The target is a PqqD family protein from a Bdellovibrionales bacterium.

Target sequence: MWKQHKDVVTQENKEGAFLLHMQTGVYFGLDEVGKIIWSQLKNSCNTKDIYEFIASSYNIPIHQAKSDTLEFIQHLQENELIVEEL

Starting nanobody, numbered sequentially: QVQLQESGGGLVQAGDSLRLSCAASGRTFSDLVMGWFRQAPGKEREFVAASGLPTFYADSVKGRFTISRNNAKNTVYLQMNSLKPEDTAVYYCVAQEFILLPFGTSFSPFRYWGQGTQVTVSS

The predicted pose of the binder on its target:
């Protein structure tokens, strides 16, 4: 289960969102789909629910949605933008 | 590789304004997110402002400080208005490179830091 890190601030617009980690200074830009995923991470969310949602919502093959989502989640974790909740 | 040089620090009185500059060299400036951190004596470094696609400000400086950039000069600026004794710190210029990812753009964890410029605000 993944959740937004408490020290990340977000600025949204109609096209996407931008994130800043207030402690590390990491700056992350999101497109519209990334913004939607990010909003789901306000509450704990597992990776499978995310990529199943993406595949269904955007009519994308499930293996492509999974691959893209795993890469996206990995980069968020590596940059401390999300934390794992048990 | 990116090199950053800050300038414009100094001693001012509370309520005064000061403008910091940071010149970047080495890599293409337009591919960088530029920003400022500060460190007061005995404290940890804290975020001040970042200039990328949107700007971000720390709550403690919002409405008083303005970050801007001039890509032709490879320079980022921090306009500091209504300065307070609490703003006393060494101010560091910071830069990050862009990378491309699914669902968005991420910035490299490699950050470039300047040497710092002292700002002192007396009561």
């Amino acid at each position: 289960m993944w959740k937004q890190h408490k020290d990340v601030v977000t600025q949204e617009n109609k096209e996407g969102a931008f994130l800043l980690h207030m402690q590390t200074g990491v700056y992350f830009g999101l497109d519209e789909v990334g913004k939607i995923i990010w909003s789901q991470l306000k509450n704990s969310c597992n990776t499978k629910d995310i990529y199943e949602f993406i595949a269904s919502s955007y009519n994308i093959p499930i293996h492509q949605a999974k691959s893209d989502t795993l890469e996206f989640i990995q980069h968020l974790q590596e940059n401390e933008l999300i934390v794992e909740e048990l | 590789q990116v090199q950053l040089q800050e300038s414009g620090g100094g001693l001012v009185q509370a309520g005064d304004s000061l403008r910091l500059s940071c010149a970047a060299s080495g890599r293409t400036f337009s591919d960088l997110v530029m920003g400022w951190f500060r460190q007061a004596p005995g404290k940890e470094r804290e975020f001040v402002a970042a200039s990328g696609l949107p700007t971000f400000y720390a709550d403690s400086v919002k409405g008083r400080f303005t970050i801007s950039r001039n890509n032709a000069k490879n320079t980022v600026y921090l306009q500091m208005n209504s300065l307070k004794p609490e703003d006393t710190a060494v101010y560091y210029c910071v830069a990050q490179e862009f990378i491309l990812l699914p669902f968005g753009t991420s910035f490299s964890p490699f950050r470039y830091w300047g040497q710092g410029t002292q700002v002192t605000v007396s009561s």

All structures and binding outcomes were predicted, and none were measured.

## Mutant 1

L53I in CDR2 with R111Y in CDR3 left predicted binding about the same. Neither this mutant nor the starting design docked reliably, so no contacts could be compared. The starting design remained the running best.

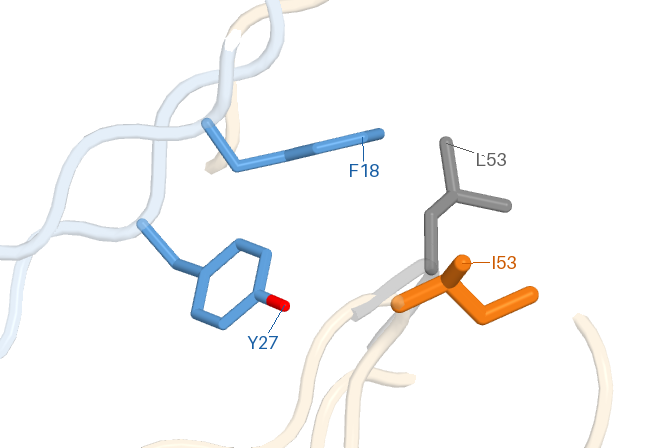
L53I near target F18 and Y27, with the old side chain gray, the new one orange and target residues blue. These views use one predicted model apiece and draw its polar contacts as dashes; only those that persist from model to model count as bonds in the text.

## Mutant 2

G52R in CDR2 gave a better predicted binder and became the running best. The complex now had a defined pose, although R52 made no consistent target contact. Replacing flexible glycine may have helped indirectly by shaping the loop.

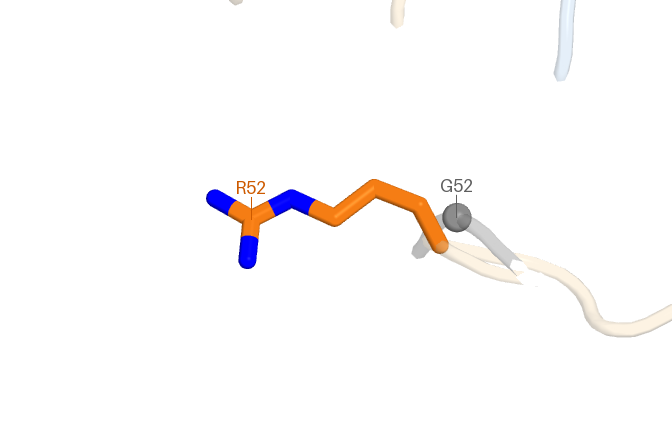
G52R, with the old binder laid onto the new pose and no target residue close enough to draw.

## Mutant 3

F107Y in CDR3 made a far poorer predicted binder and was dropped. F107 had packed against target F18 and Y27 and shared a backbone hydrogen bond with Y27. The mutant lacked a reliable pose, perhaps because the added hydroxyl suited this aromatic patch badly.

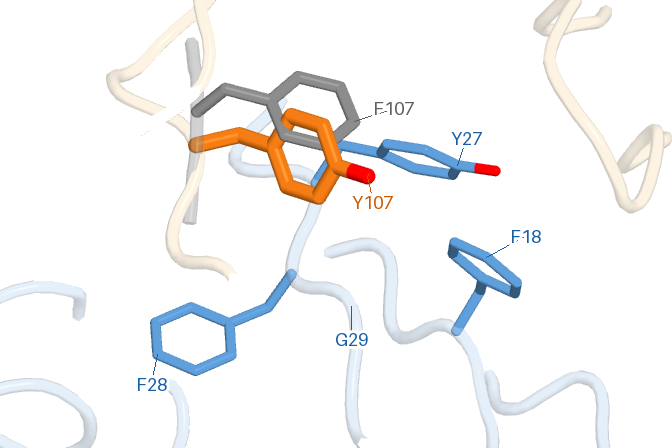
F107Y with target F18, Y27, F28 and G29.

## Mutant 4

F56Y in CDR2 was combined with P102L, F103Y and F107P in CDR3. The result was a much poorer predicted binder with no dependable pose, and it was discarded.

F56 had lain against target Q11, E12, N13, A17 and F18, and P102 against target D68 and E71. F103 had packed against target V33, G34, I37, D68 and F72 and bonded to the D31 backbone. Proline at 107 removed both an aromatic ring and a backbone hydrogen donor, but no single change could be blamed.

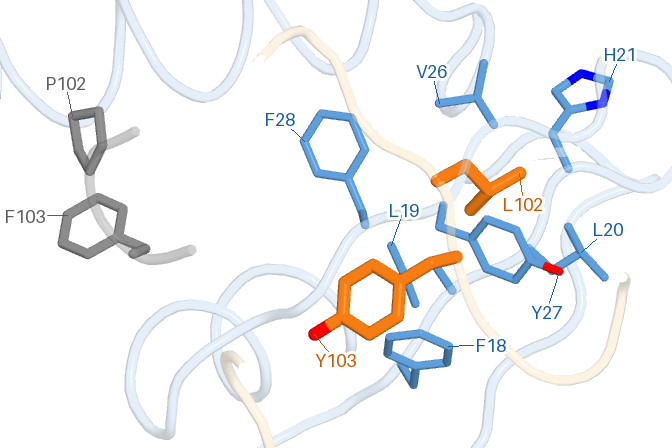
F103Y and P102L, laid onto the earlier pose, with target residues including F18, L20, Y27 and F28.

## Mutant 5

With T105K in CDR3, the nanobody was a far poorer predicted binder, and threonine was retained. T105 had formed a backbone hydrogen bond with target G29, and the mutant no longer docked convincingly. Long, charged lysine may have disturbed the local backbone shape needed for that pairing.

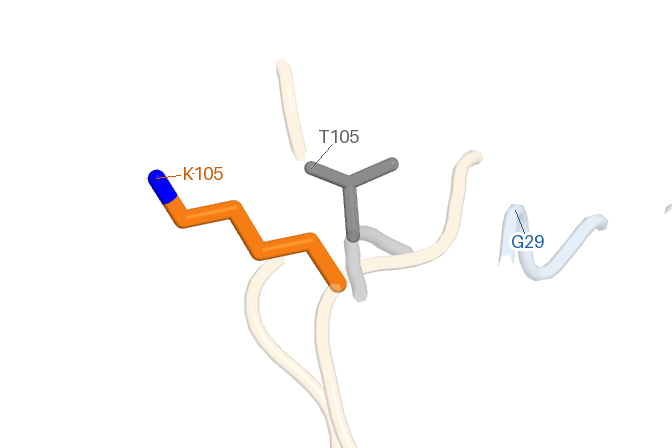
T105K, laid onto the earlier pose, with target G29.

## Mutant 6

L53F with F107W also produced a much poorer predicted binder and was rejected. L53 had only grazed target G29, while F107 had engaged target F18 and Y27. Both side chains grew, but without a reliable pose their effects could not be separated.

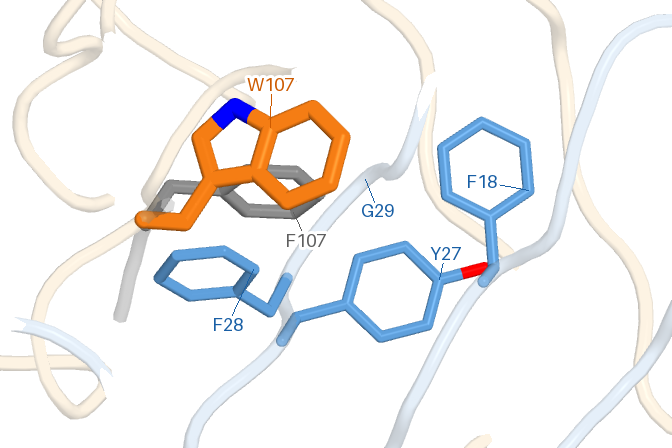
F107W with target F18, Y27, F28 and G29.

## Mutant 7

P54V in CDR2, with L101V, S106L and F107W in CDR3, yielded a better predicted binder. All four were carried forward.

P54 had packed against target A17, G29 and L30, whereas V54 only brushed N13, E15 and L30. V101 preserved leucine's contacts with target F28 and H75. L106 kept serine's contact with target F28 and also reached N79. W107 retained the F18 and Y27 interactions and extended to target G29. The larger nonpolar side chains plausibly covered more surface. Since W107 had also appeared in mutant 6, its value probably depended on the accompanying changes.

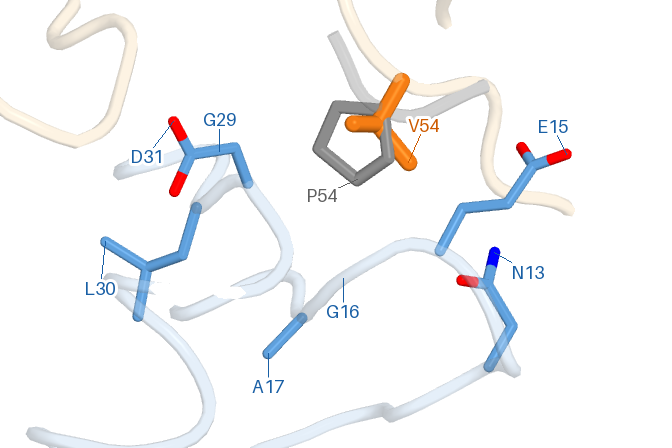
P54V with target residues including N13, E15, A17, G29 and L30.

## Mutant 8

The reversions V54P and W107F gave a far poorer predicted binder, leaving mutant 7 as the running best. P54 moved onto target F18, while F107 kept its Y27 interactions but lost target F18 and G29. This suggested that V101 and L106 needed at least one of V54 and W107 beside them.

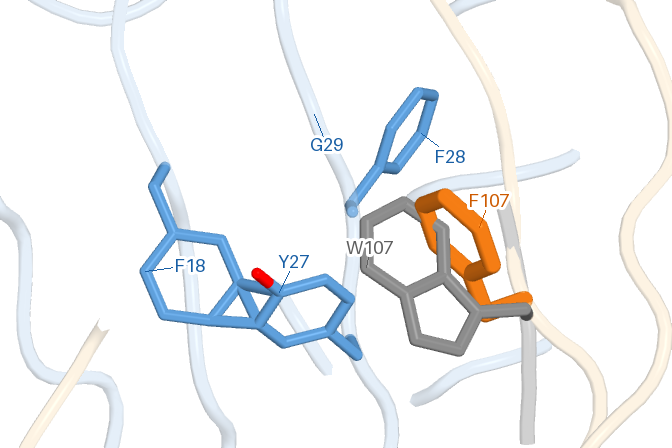
W107F with target F18, Y27, F28 and G29.

## Mutant 9

V54P and D59T in CDR2, together with V101I and F110V in CDR3, made a much poorer predicted binder. None was kept.

T59 lost aspartate's hydrogen bond to target Q11, and V110 lost phenylalanine's packing against target Y27. I101 still met target F28 and H75, P54 rested on target E15, and framework F37 gained contact with target Y27. The lost interactions or the rigid proline could have contributed.

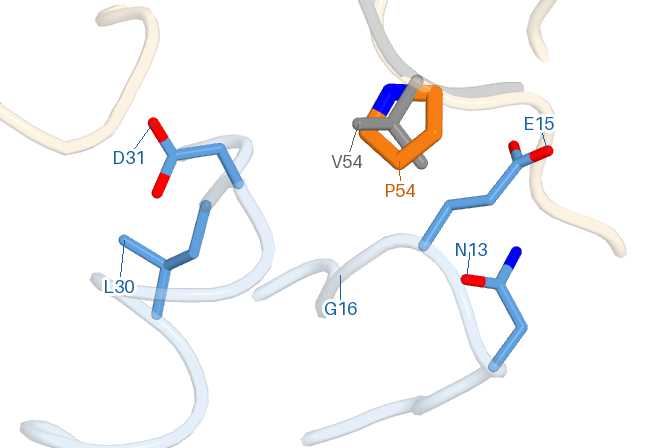
V54P with target N13, E15, G16, L30 and D31.

## Mutant 10

A better predicted binder, and the new running best, came from F29I in CDR1 with L53F. Neither position touched the target consistently before or after, although binder L106 gained contact with target H75. Any benefit was presumably indirect, perhaps through loop packing. Like W107, F53 had been part of mutant 6, again pointing to context.

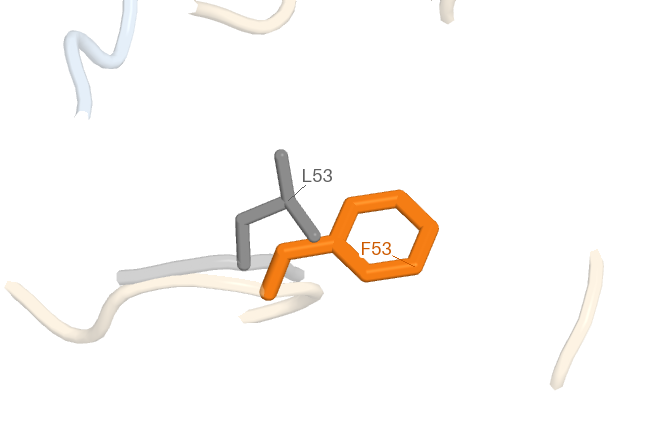
L53F, with no target residue close enough to draw.

## Mutant 11

The CDR3 changes I99T, G104N, T105Y and L106I produced a far poorer predicted binder and were abandoned. I99 had lightly touched target H75, and G104 had skimmed target F28 through D31. T105 had bonded to the target G29 backbone, and L106 had packed against target F28 and H75. No dependable pose remained, possibly because larger residues at 104 and 105 crowded this close approach.

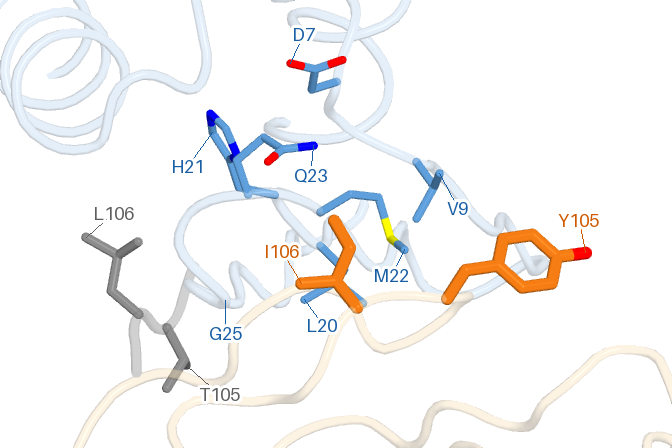
L106I and T105Y, laid onto the earlier pose, with target residues including V9, L20, M22 and G25.

## Mutant 12

F103G with G104I was a much poorer predicted binder and was not retained. The pair removed the ring that had packed among target V33, I37 and F72, and added a branched side chain beside target F28 through D31. Either could have accounted for the loss of a defined pose.

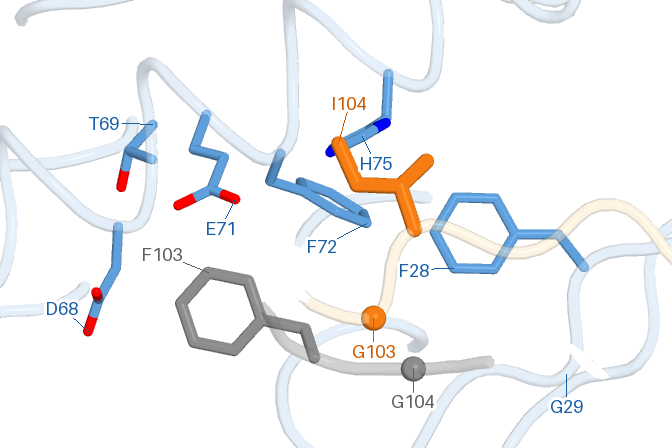
F103G and G104I, laid onto the earlier pose, with target residues including F28, G29, D68, F72 and H75.

## Mutant 13

V54E and L106E gave a far poorer predicted binder, so the running best stood. E106 still met target F28 and replaced leucine's packing on H75 with hydrogen bonds to H75 and N79. E54 only grazed target E15, against which valine had packed, and binder F56 lost target G16. Repulsion from E15, or the cost of burying a carboxylate beside F28, may have outweighed the new bonds.

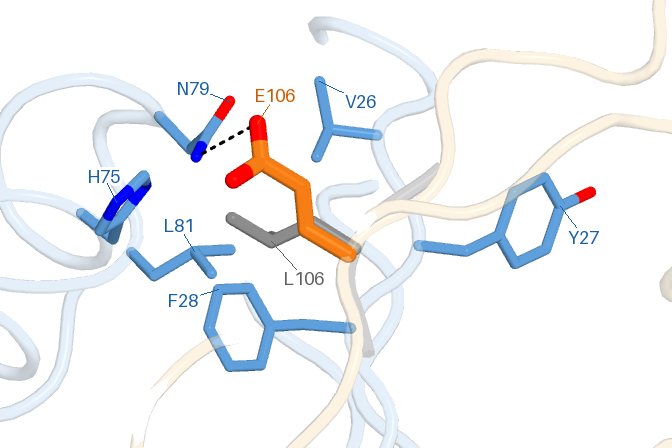
L106E with target residues including F28, H75 and N79.

## Mutant 14

G104F alone made a much poorer predicted binder and was discarded. Glycine had passed close to target F28 through D31, whereas the mutant had no reliable pose. Together with the asparagine and isoleucine mutants, this suggested that position 104 lacked room for a large side chain or needed glycine's backbone flexibility.

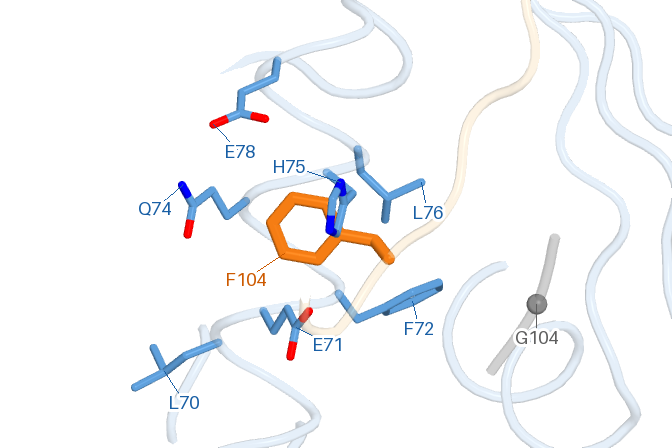
G104F, laid onto the earlier pose, with target residues including E71, F72, H75 and L76.

## Mutant 15

F56S with D59T yielded a far poorer predicted binder and was rejected. F56 had covered target N13, G16, A17 and F18. Serine kept only F18 and added a hydrogen bond to target Q11. T59 lost aspartate's light contact with Q11, and framework F47 lost target F18. One new bond probably could not replace the ring's broad packing.

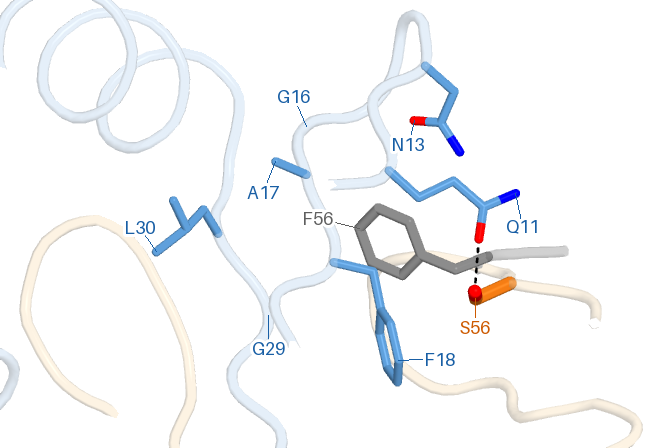
F56S with target residues including Q11, N13, G16, A17 and F18.

## Mutant 16

After F56L and P102V, the nanobody was a much poorer predicted binder, and neither change was kept. No convincing pose survived. Leucine lacked the flat ring that had covered target N13 through F18, and valine lacked the backbone constraint of the proline beside target D68 and E71. Either loss might have mattered.

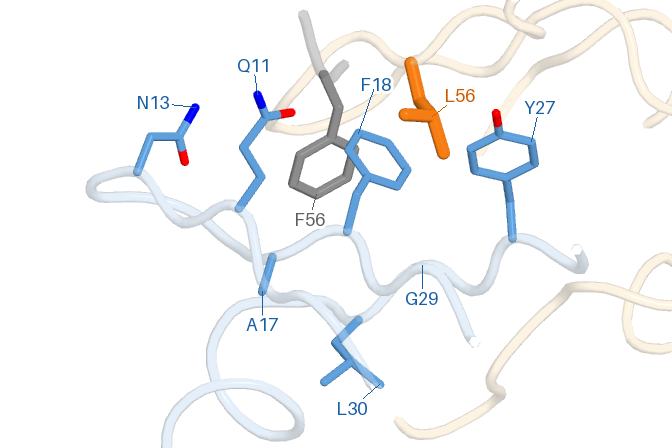
F56L with target residues including Q11, N13, A17, F18 and Y27.

## Mutant 17

I99V and F110E in CDR3 gave a better predicted binder, and both were kept. I99 had grazed target H75 and F110 had packed against target Y27, but neither replacement made steady contact.

The pose shifted instead. Binder V33 gained target Y27, and framework F47 moved from target F18 to L20 and M22. Binder T55 lost a backbone hydrogen bond to target N13, and F56 lost target G16. The benefit may have come from this repositioning, with neither change separately responsible on the available evidence.

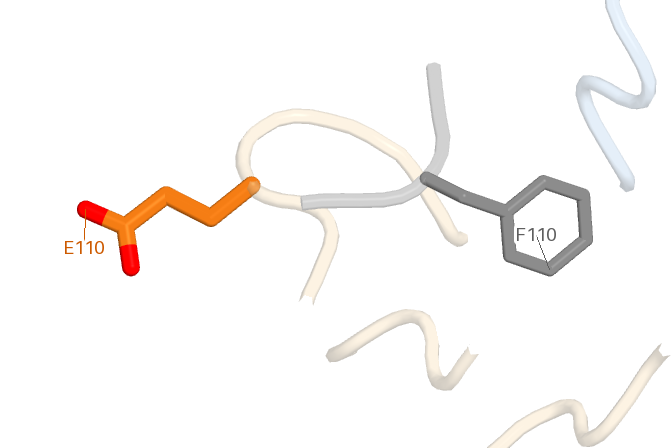
F110E, with the old binder laid onto the new pose and no target residue close enough to draw.

## Final design and target preferences

Mutant 17 was the best overall and a far better predicted binder than the start, with a confidently modelled interface. It carried F29I, G52R, L53F, P54V, I99V, L101V, S106L, F107W and F110E.

Final sequence: QVQLQESGGGLVQAGDSLRLSCAASGRTISDLVMGWFRQAPGKEREFVAASRFVTFYADSVKGRFTISRNNAKNTVYLQMNSLKPEDTAVYYCVAQEFVLVPFGTLWSPERYWGQGTQVTVSS

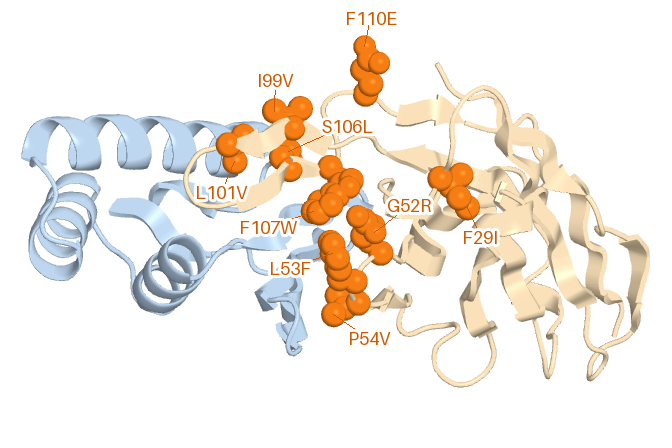
The final complex, with the target pale blue, the binder pale orange and side chains differing from the start as orange spheres.

The predictions favored a CDR3 that paired with the target backbone, joining binder F103 to D31, T105 to G29 and W107 to Y27. The preferred loop had an aromatic ring at 103 against target V33, I37 and F72, glycine at 104, compact threonine at 105 and tryptophan at 107. Nonpolar V101 and L106 covered target F28, while P102 met target D68 and E71.

CDR2 supplied a second surface. Binder F53, V54 and F56 packed around target F18, with the F56 ring also reaching V9, L19, L20 and Y27, and R52 now lay against target Y27. Framework F37 and F47 added contacts with target T24 and with L20 and M22, respectively.

The predictions disfavored phenylalanine at 104, lysine at 105 and tyrosine at 107, each tested alone. Combinations that replaced F56, P102 or F103, restored proline at 54, or put glutamate at 54 and 106 also fared poorly. Overall, they favored preserving backbone pairing and nonpolar packing over trading them for side-chain hydrogen bonds.